Q: This site sets an awkward chemical problem. Greasy side chains on the target's strands and on one helix lie among lysines, so a binder has to cover oily surface without burying charge badly. The target is a viral ParE-like toxin domain-containing protein, and the binder is a nanobody.
Target sequence: MKKQVQLINGNFMRLHYKPQKKIIEKATKVANDFVSGTVRPRKLSNGLFQVLDISRTERIVIDKEKQIHLMSHEKYNDFVNQR
Starting nanobody: QVQLQESGGGSVQPGGSLTLSCAASGYTFNNRIMGWFRQAPGKENEGVAAILIAFDLTTYADSVKGRFTISRDNAKDTVYLRMNSLKPEDTAIYYCASGFSLSLRRSDFRYWGQGTQVTVSS
What holds the two together at the outset?

A: Everything here is computed: the structures are predicted, and each outcome is a judgment from those predictions, not a measurement. Numbering simply runs along each chain, not by an antibody scheme. In the starting model, the nanobody's CDR1 lays Asn31 and Ile33 along the target strand around Gln4, Val5 and Gln6. In CDR2, Leu52 reaches target Val5 and Ile24, while Phe55 and Leu57 cover the loop around Lys18 and Pro19. In CDR3, Phe100 meets Gln6, Leu7 and Ile8, Leu102 touches Ile24, and Arg105 pairs with Glu25.

Q: Trial 1 concerns CDR1. If you tried glutamate in place of Arg32 in the binder, what outcome for predicted binding would you anticipate?

A: A large decline is predicted, so the running best stays the starting design. Arg32 makes only slight contact with target Gln6, and with glutamate the model no longer settles on a trustworthy placement. The mutation reverses a charge, but so small a contact doesn't explain so large a drop.

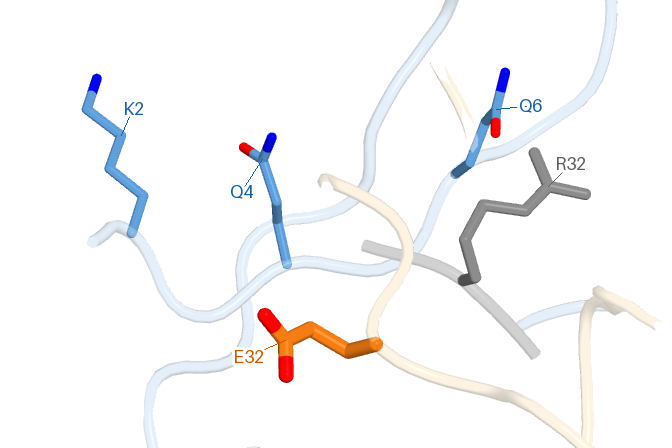
Glutamate (orange) in place of the binder's Arg32 (gray), with target residues Lys2, Gln4 and Gln6 in blue. In every panel, a dashed line is a polar contact in that particular model; the discussion ignores those that don't recur across predictions.

Q: Trial 2 moves to CDR2. If tyrosine in place of Leu52 went into the binder, would the predicted complex be more or less stable?

A: Much less stable, by prediction, and the mutation is dropped. Leu52 sits against target Val5 and Ile24, an oily pairing. With tyrosine there is no dependable pose to read. Tyrosine is bulkier and carries a polar hydroxyl, so it may simply not fit where leucine does.

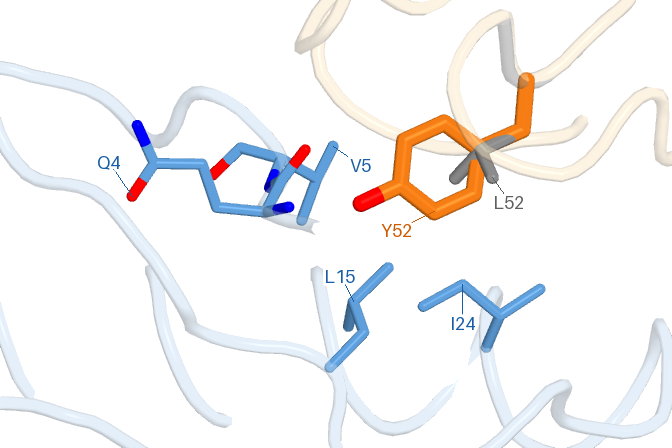
Tyrosine in place of Leu52, laid onto the earlier design's pose, near target Val5, Leu15 and Ile24.

Q: Trial 3 stays in CDR2. Does glutamine in place of Phe55 make this a weaker binder, as predicted?

A: Yes, far weaker in the prediction, so Phe55 stays. Its ring touches five target residues: Lys3, Leu15, Tyr17, Lys18 and Pro19. Glutamine leaves the model without a convincing arrangement. The likely reason is that a polar, non-aromatic side chain can't replace that broad greasy contact.

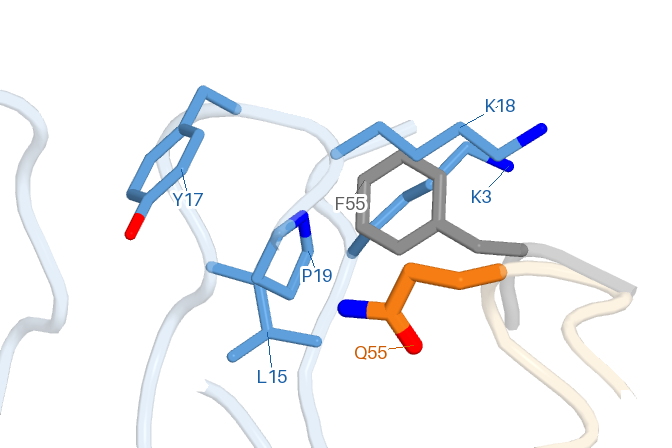
Glutamine in place of Phe55, laid onto the earlier design's pose, near target Lys3, Leu15, Tyr17, Lys18 and Pro19.

Q: Trial 4 is valine in place of Thr58, also in CDR2. Does this mutation hurt or help predicted binding?

A: Neither; the prediction is about level, and the running best is kept. Thr58 gives target Lys21 a hydrogen bond from its backbone, and Val58 only grazes that lysine. Elsewhere, Leu57 trades Lys18 for Ile24, Ser101 gains a hydrogen bond to Asn32, Leu102 reaches Glu25, and Arg105 loses its salt bridge with Glu25. These gains and losses seem to offset one another.

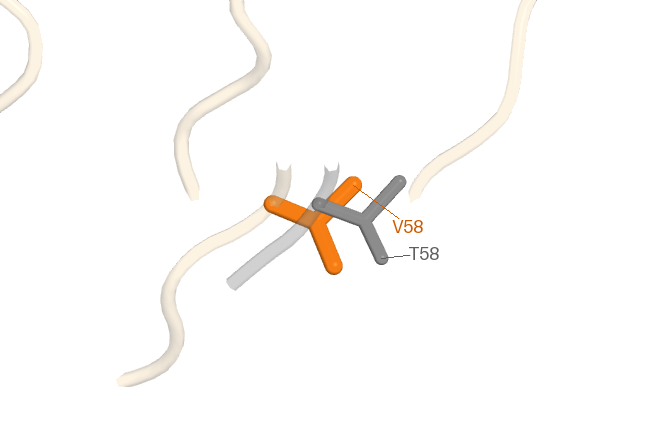
Valine in place of Thr58, with no target residue close enough to be drawn.

Q: Trial 5 puts tyrosine in place of Ala54 in CDR2. Would this variant be preferred over the running best for engaging the target?

A: No; neither is predicted to bind better, and Ala54 remains. Alanine packs against target Lys3 and bonds to it through its backbone; tyrosine keeps the packing but loses the bond. Arg32 gains a hydrogen bond to Gln6 and Ser101 one to Asn32, while Phe55 leaves Lys3 and Thr58 loses its bond to Lys21. The added bulk appears to bring no net benefit.

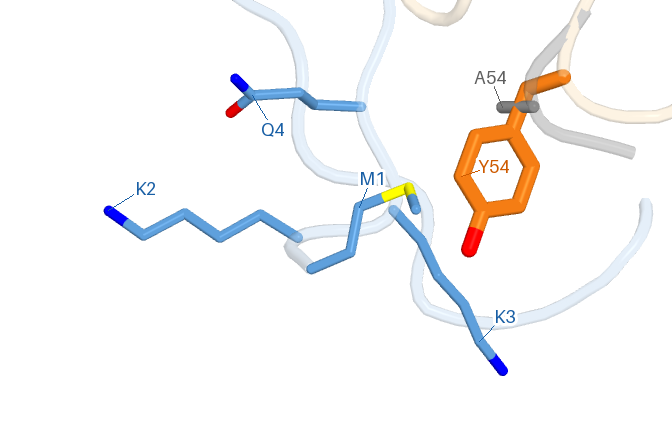
Tyrosine in place of Ala54, near target Met1, Lys2, Lys3 and Gln4.

Q: Trial 6 turns to CDR3. If you tried glutamate in place of Leu102, what outcome for predicted binding would you anticipate?

A: A steep decline is predicted, and the mutation is not kept. Leu102 rests on target Ile24, one oily side chain against another. With glutamate the predicted pose can't be trusted. A negative charge is probably a poor partner for Ile24, and Glu25 next door is negative too.

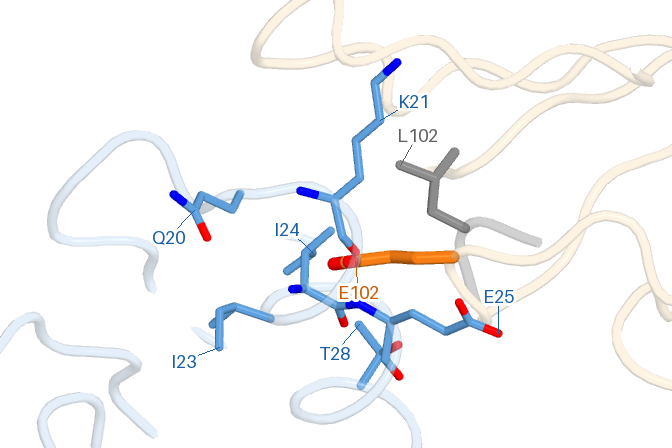
Glutamate in place of Leu102, laid onto the earlier design's pose, near target Lys21, Ile24, Glu25 and Thr28.

Q: Trial 7 is tryptophan in place of Leu57, in CDR2. Would the predicted complex be more or less stable?

A: Much less stable, according to the model, so Leu57 stays. Leucine lies on target Lys18 and Pro19. Tryptophan is greasy as well, yet no reliable pose emerges. Its size is the likeliest problem, though without a pose that remains a guess.

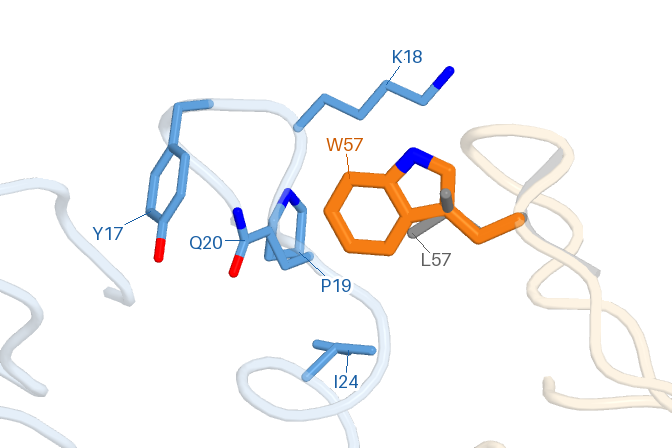
Tryptophan in place of Leu57, laid onto the earlier design's pose, near target Tyr17, Lys18, Pro19 and Ile24.

Q: Trial 8 returns to position 52. Does tryptophan in place of Leu52 make this a weaker binder in the prediction?

A: Yes, far weaker as predicted, and the running best is unchanged. Leucine's contacts with target Val5 and Ile24 again give way to an uncertain placement. Tyrosine fared just as badly here, and since tryptophan has no hydroxyl, aromatic bulk looks like the shared fault.

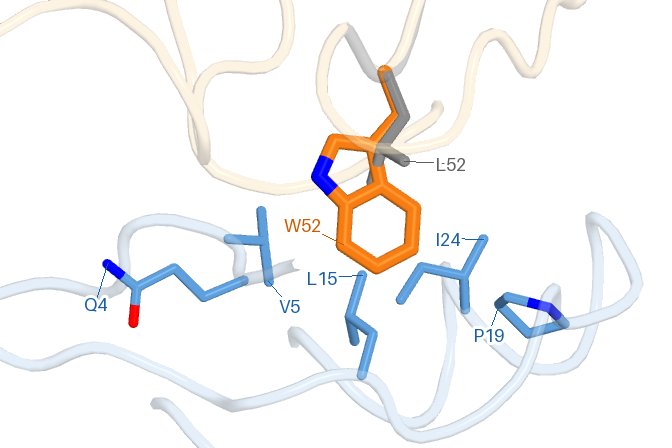
Tryptophan in place of Leu52, laid onto the earlier design's pose, near target Val5, Leu15, Pro19 and Ile24.

Q: Trial 9 is threonine in place of Arg105, in CDR3. Does it hurt or help predicted binding?

A: It helps, by prediction, and threonine is carried forward. Arg105 forms a salt bridge with target Glu25; Thr105 merely brushes Lys29. Meanwhile Arg32 gains a hydrogen bond to Gln6, Ser101 gains one to Asn32, and Leu57 reaches Ile24, though Thr58 loses its backbone bond to Lys21. The salt bridge seems dispensable, perhaps because arginine's positive charge also sits near lysines.

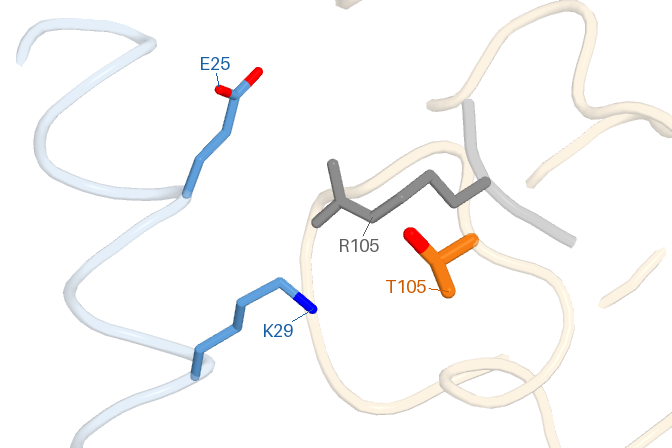
Threonine in place of Arg105, near target Glu25 and Lys29.

Q: Trial 10 builds on that design, with isoleucine in place of Phe100 in CDR3. Would this variant be preferred over the running best?

A: No, the running best is predicted to bind better, so Phe100 stays. Phenylalanine packs on target Gln6, Leu7 and Ile8, and its backbone bonds to Asn32. Isoleucine keeps the backbone bond but touches only Ile8. The smaller, non-aromatic side chain probably covers too little of the strand.

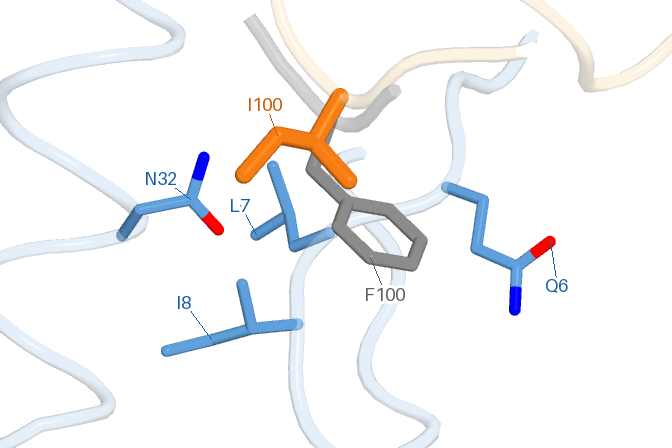
Isoleucine in place of Phe100, near target Gln6, Leu7, Ile8 and Asn32.

Q: Trial 11 puts phenylalanine in place of Leu57. What outcome for predicted binding would you anticipate?

A: A decline is predicted, and leucine is kept. In the running best Leu57 touches target Pro19 and Ile24; Phe57 touches Lys18, Lys21 and Ile24. Thr58 regains its bond to Lys21, but Ile33 leaves Val5, Phe55 leaves Tyr17, and Ser101 loses its bond to Asn32. The larger ring may gain its own contacts at its neighbors' expense.

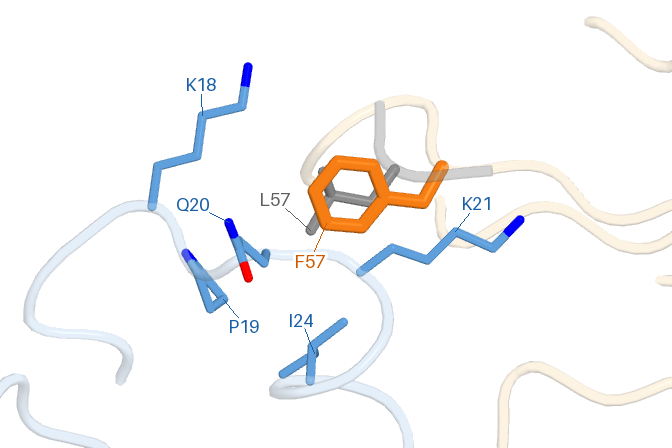
Phenylalanine in place of Leu57, near target Lys18, Pro19, Lys21 and Ile24.

Q: Trial 12 is isoleucine in place of Leu57. Would the predicted complex be more or less stable?

A: More stable, the model suggests, and isoleucine is carried forward beside Thr105. Leucine meets target Pro19 and Ile24; isoleucine meets both and adds Lys18 and Lys21. It is the same size as leucine but branched differently, which may let it spread over more of this surface without an aromatic ring's bulk.

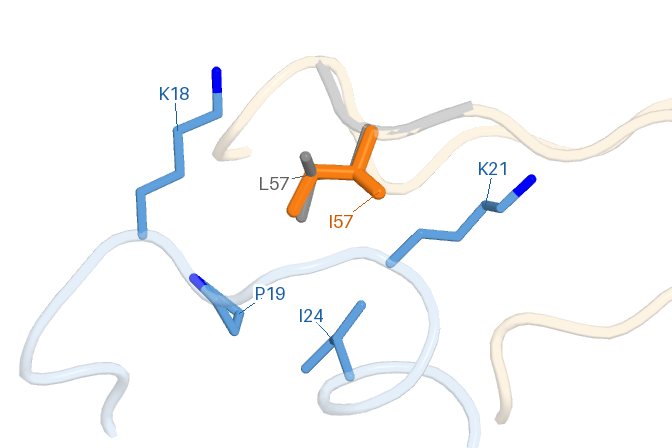
Isoleucine in place of Leu57, near target Lys18, Pro19, Lys21 and Ile24.

Q: Trial 13 tests tryptophan in place of Phe100. Does it make this a weaker binder, as predicted?

A: Yes, much weaker in the prediction, so Phe100 holds its place. Trp100 packs on target Leu7 and Ile8 and its side chain bonds to Leu7's backbone, but it gives up Gln6 and the backbone bond to Asn32. Ser101, Leu102 and Asp108 also lose their polar links to Asn32, Thr28 and Lys29. The extra size seems to disturb the rest of CDR3.

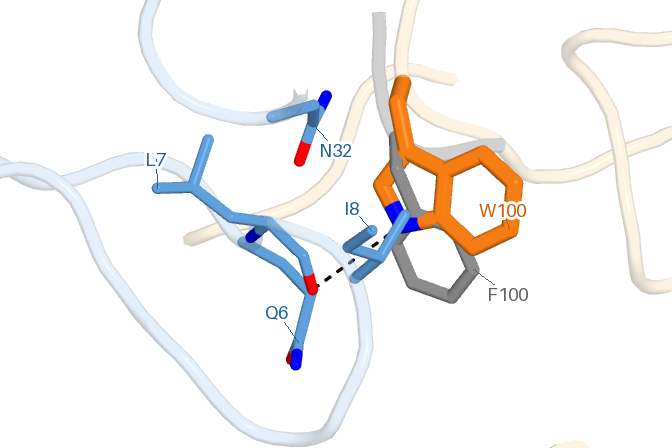
Tryptophan in place of Phe100, near target Gln6, Leu7, Ile8 and Asn32.

Q: Trial 14 is lysine in place of Leu102. Does it hurt or help predicted binding?

A: It hurts, and badly, by prediction; leucine remains. Leu102 now packs on target Glu25, with a backbone bond to Thr28. Lysine might be expected to welcome Glu25, yet no firm pose results. Glutamate failed in the model here too, so a charge of either sign looks unsuitable.

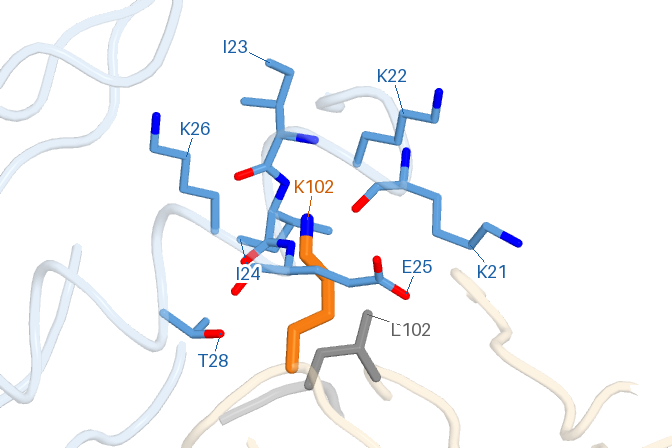
Lysine in place of Leu102, laid onto the earlier design's pose, near target Lys21, Ile24, Glu25 and Thr28.

Q: Trial 15 is methionine in place of Leu52. Would this variant be preferred over the running best?

A: No, the running best is predicted to bind better, and Leu52 stays. Methionine keeps target Val5 and Ile24 and even adds Leu15, so the contacts don't explain the decline.

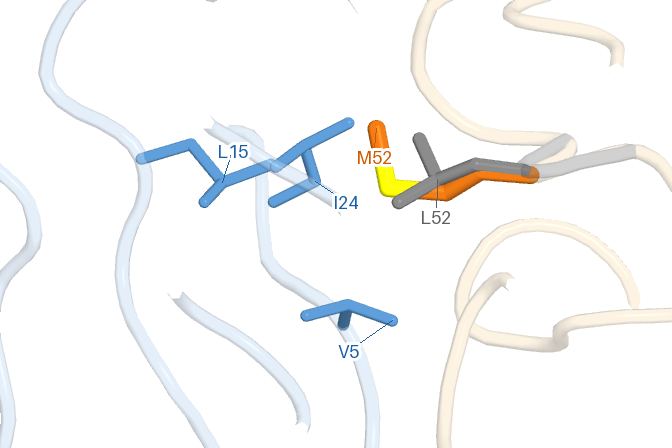
Methionine in place of Leu52, near target Val5, Leu15 and Ile24.

Q: Trial 16 is isoleucine in place of Ser101, in CDR3. What outcome for predicted binding would you anticipate?

A: An improvement is predicted, and isoleucine is carried forward. Ser101 touches target Thr28 and bonds to Asn32; Ile101 gives up both and packs on Lys29, while Asp108 loses its salt bridge with Lys29. Greasy contact with the carbon chain of Lys29 may outweigh those polar links.

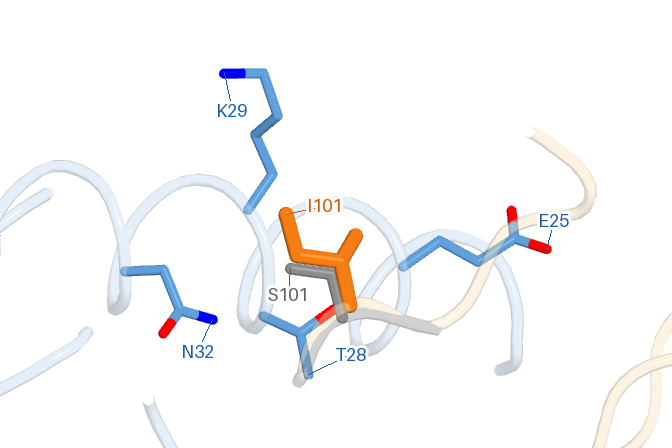
Isoleucine in place of Ser101, near target Glu25, Thr28, Lys29 and Asn32.

Q: Which design finishes best overall?

A: The one from trial 16, which combines Thr105, Ile57 and Ile101. It is predicted to be far better than the start, with a confident modelled interface.
Final nanobody: QVQLQESGGGSVQPGGSLTLSCAASGYTFNNRIMGWFRQAPGKENEGVAAILIAFDITTYADSVKGRFTISRDNAKDTVYLRMNSLKPEDTAIYYCASGFILSLTRSDFRYWGQGTQVTVSS

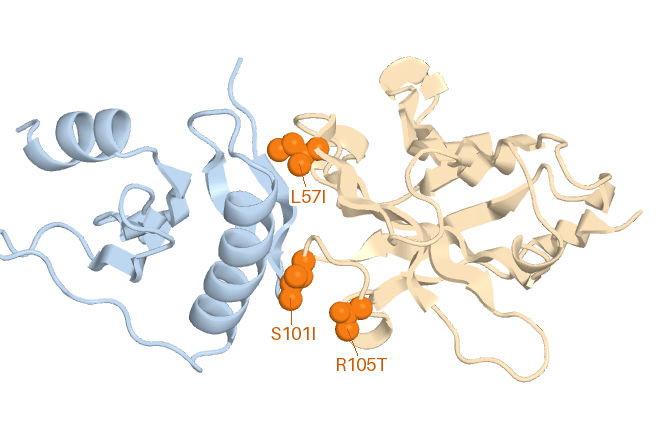
The whole final complex, target in pale blue and binder in pale orange, with the side chains that differ from the start as orange spheres.

Q: What, then, does this target want from a binder?

A: The predictions favor a snug, mostly greasy surface. At binder position 52, leucine suits target Val5 and Ile24; tyrosine, tryptophan and even methionine do worse. Position 55 favors phenylalanine over glutamine against the loop from Tyr17 to Pro19. Position 57 wants a compact branched aliphatic, isoleucine ahead of leucine, and not an aromatic. Position 100 wants phenylalanine: isoleucine covers too little, and tryptophan appears too big. Position 102 favors uncharged leucine.

Polar links count for less than they seem to. Replacing Arg105 or Ser101 costs a salt bridge or a hydrogen bond, yet the prediction improves, though other contacts shift as well. Positions 54 and 58 tolerate the one mutation tried at each. Glutamate at position 32 is best avoided, for reasons the contacts leave unclear. Overall, the predictions favor fitting oily side chains closely between the lysines, and avoiding both oversized rings and charges placed against Ile24.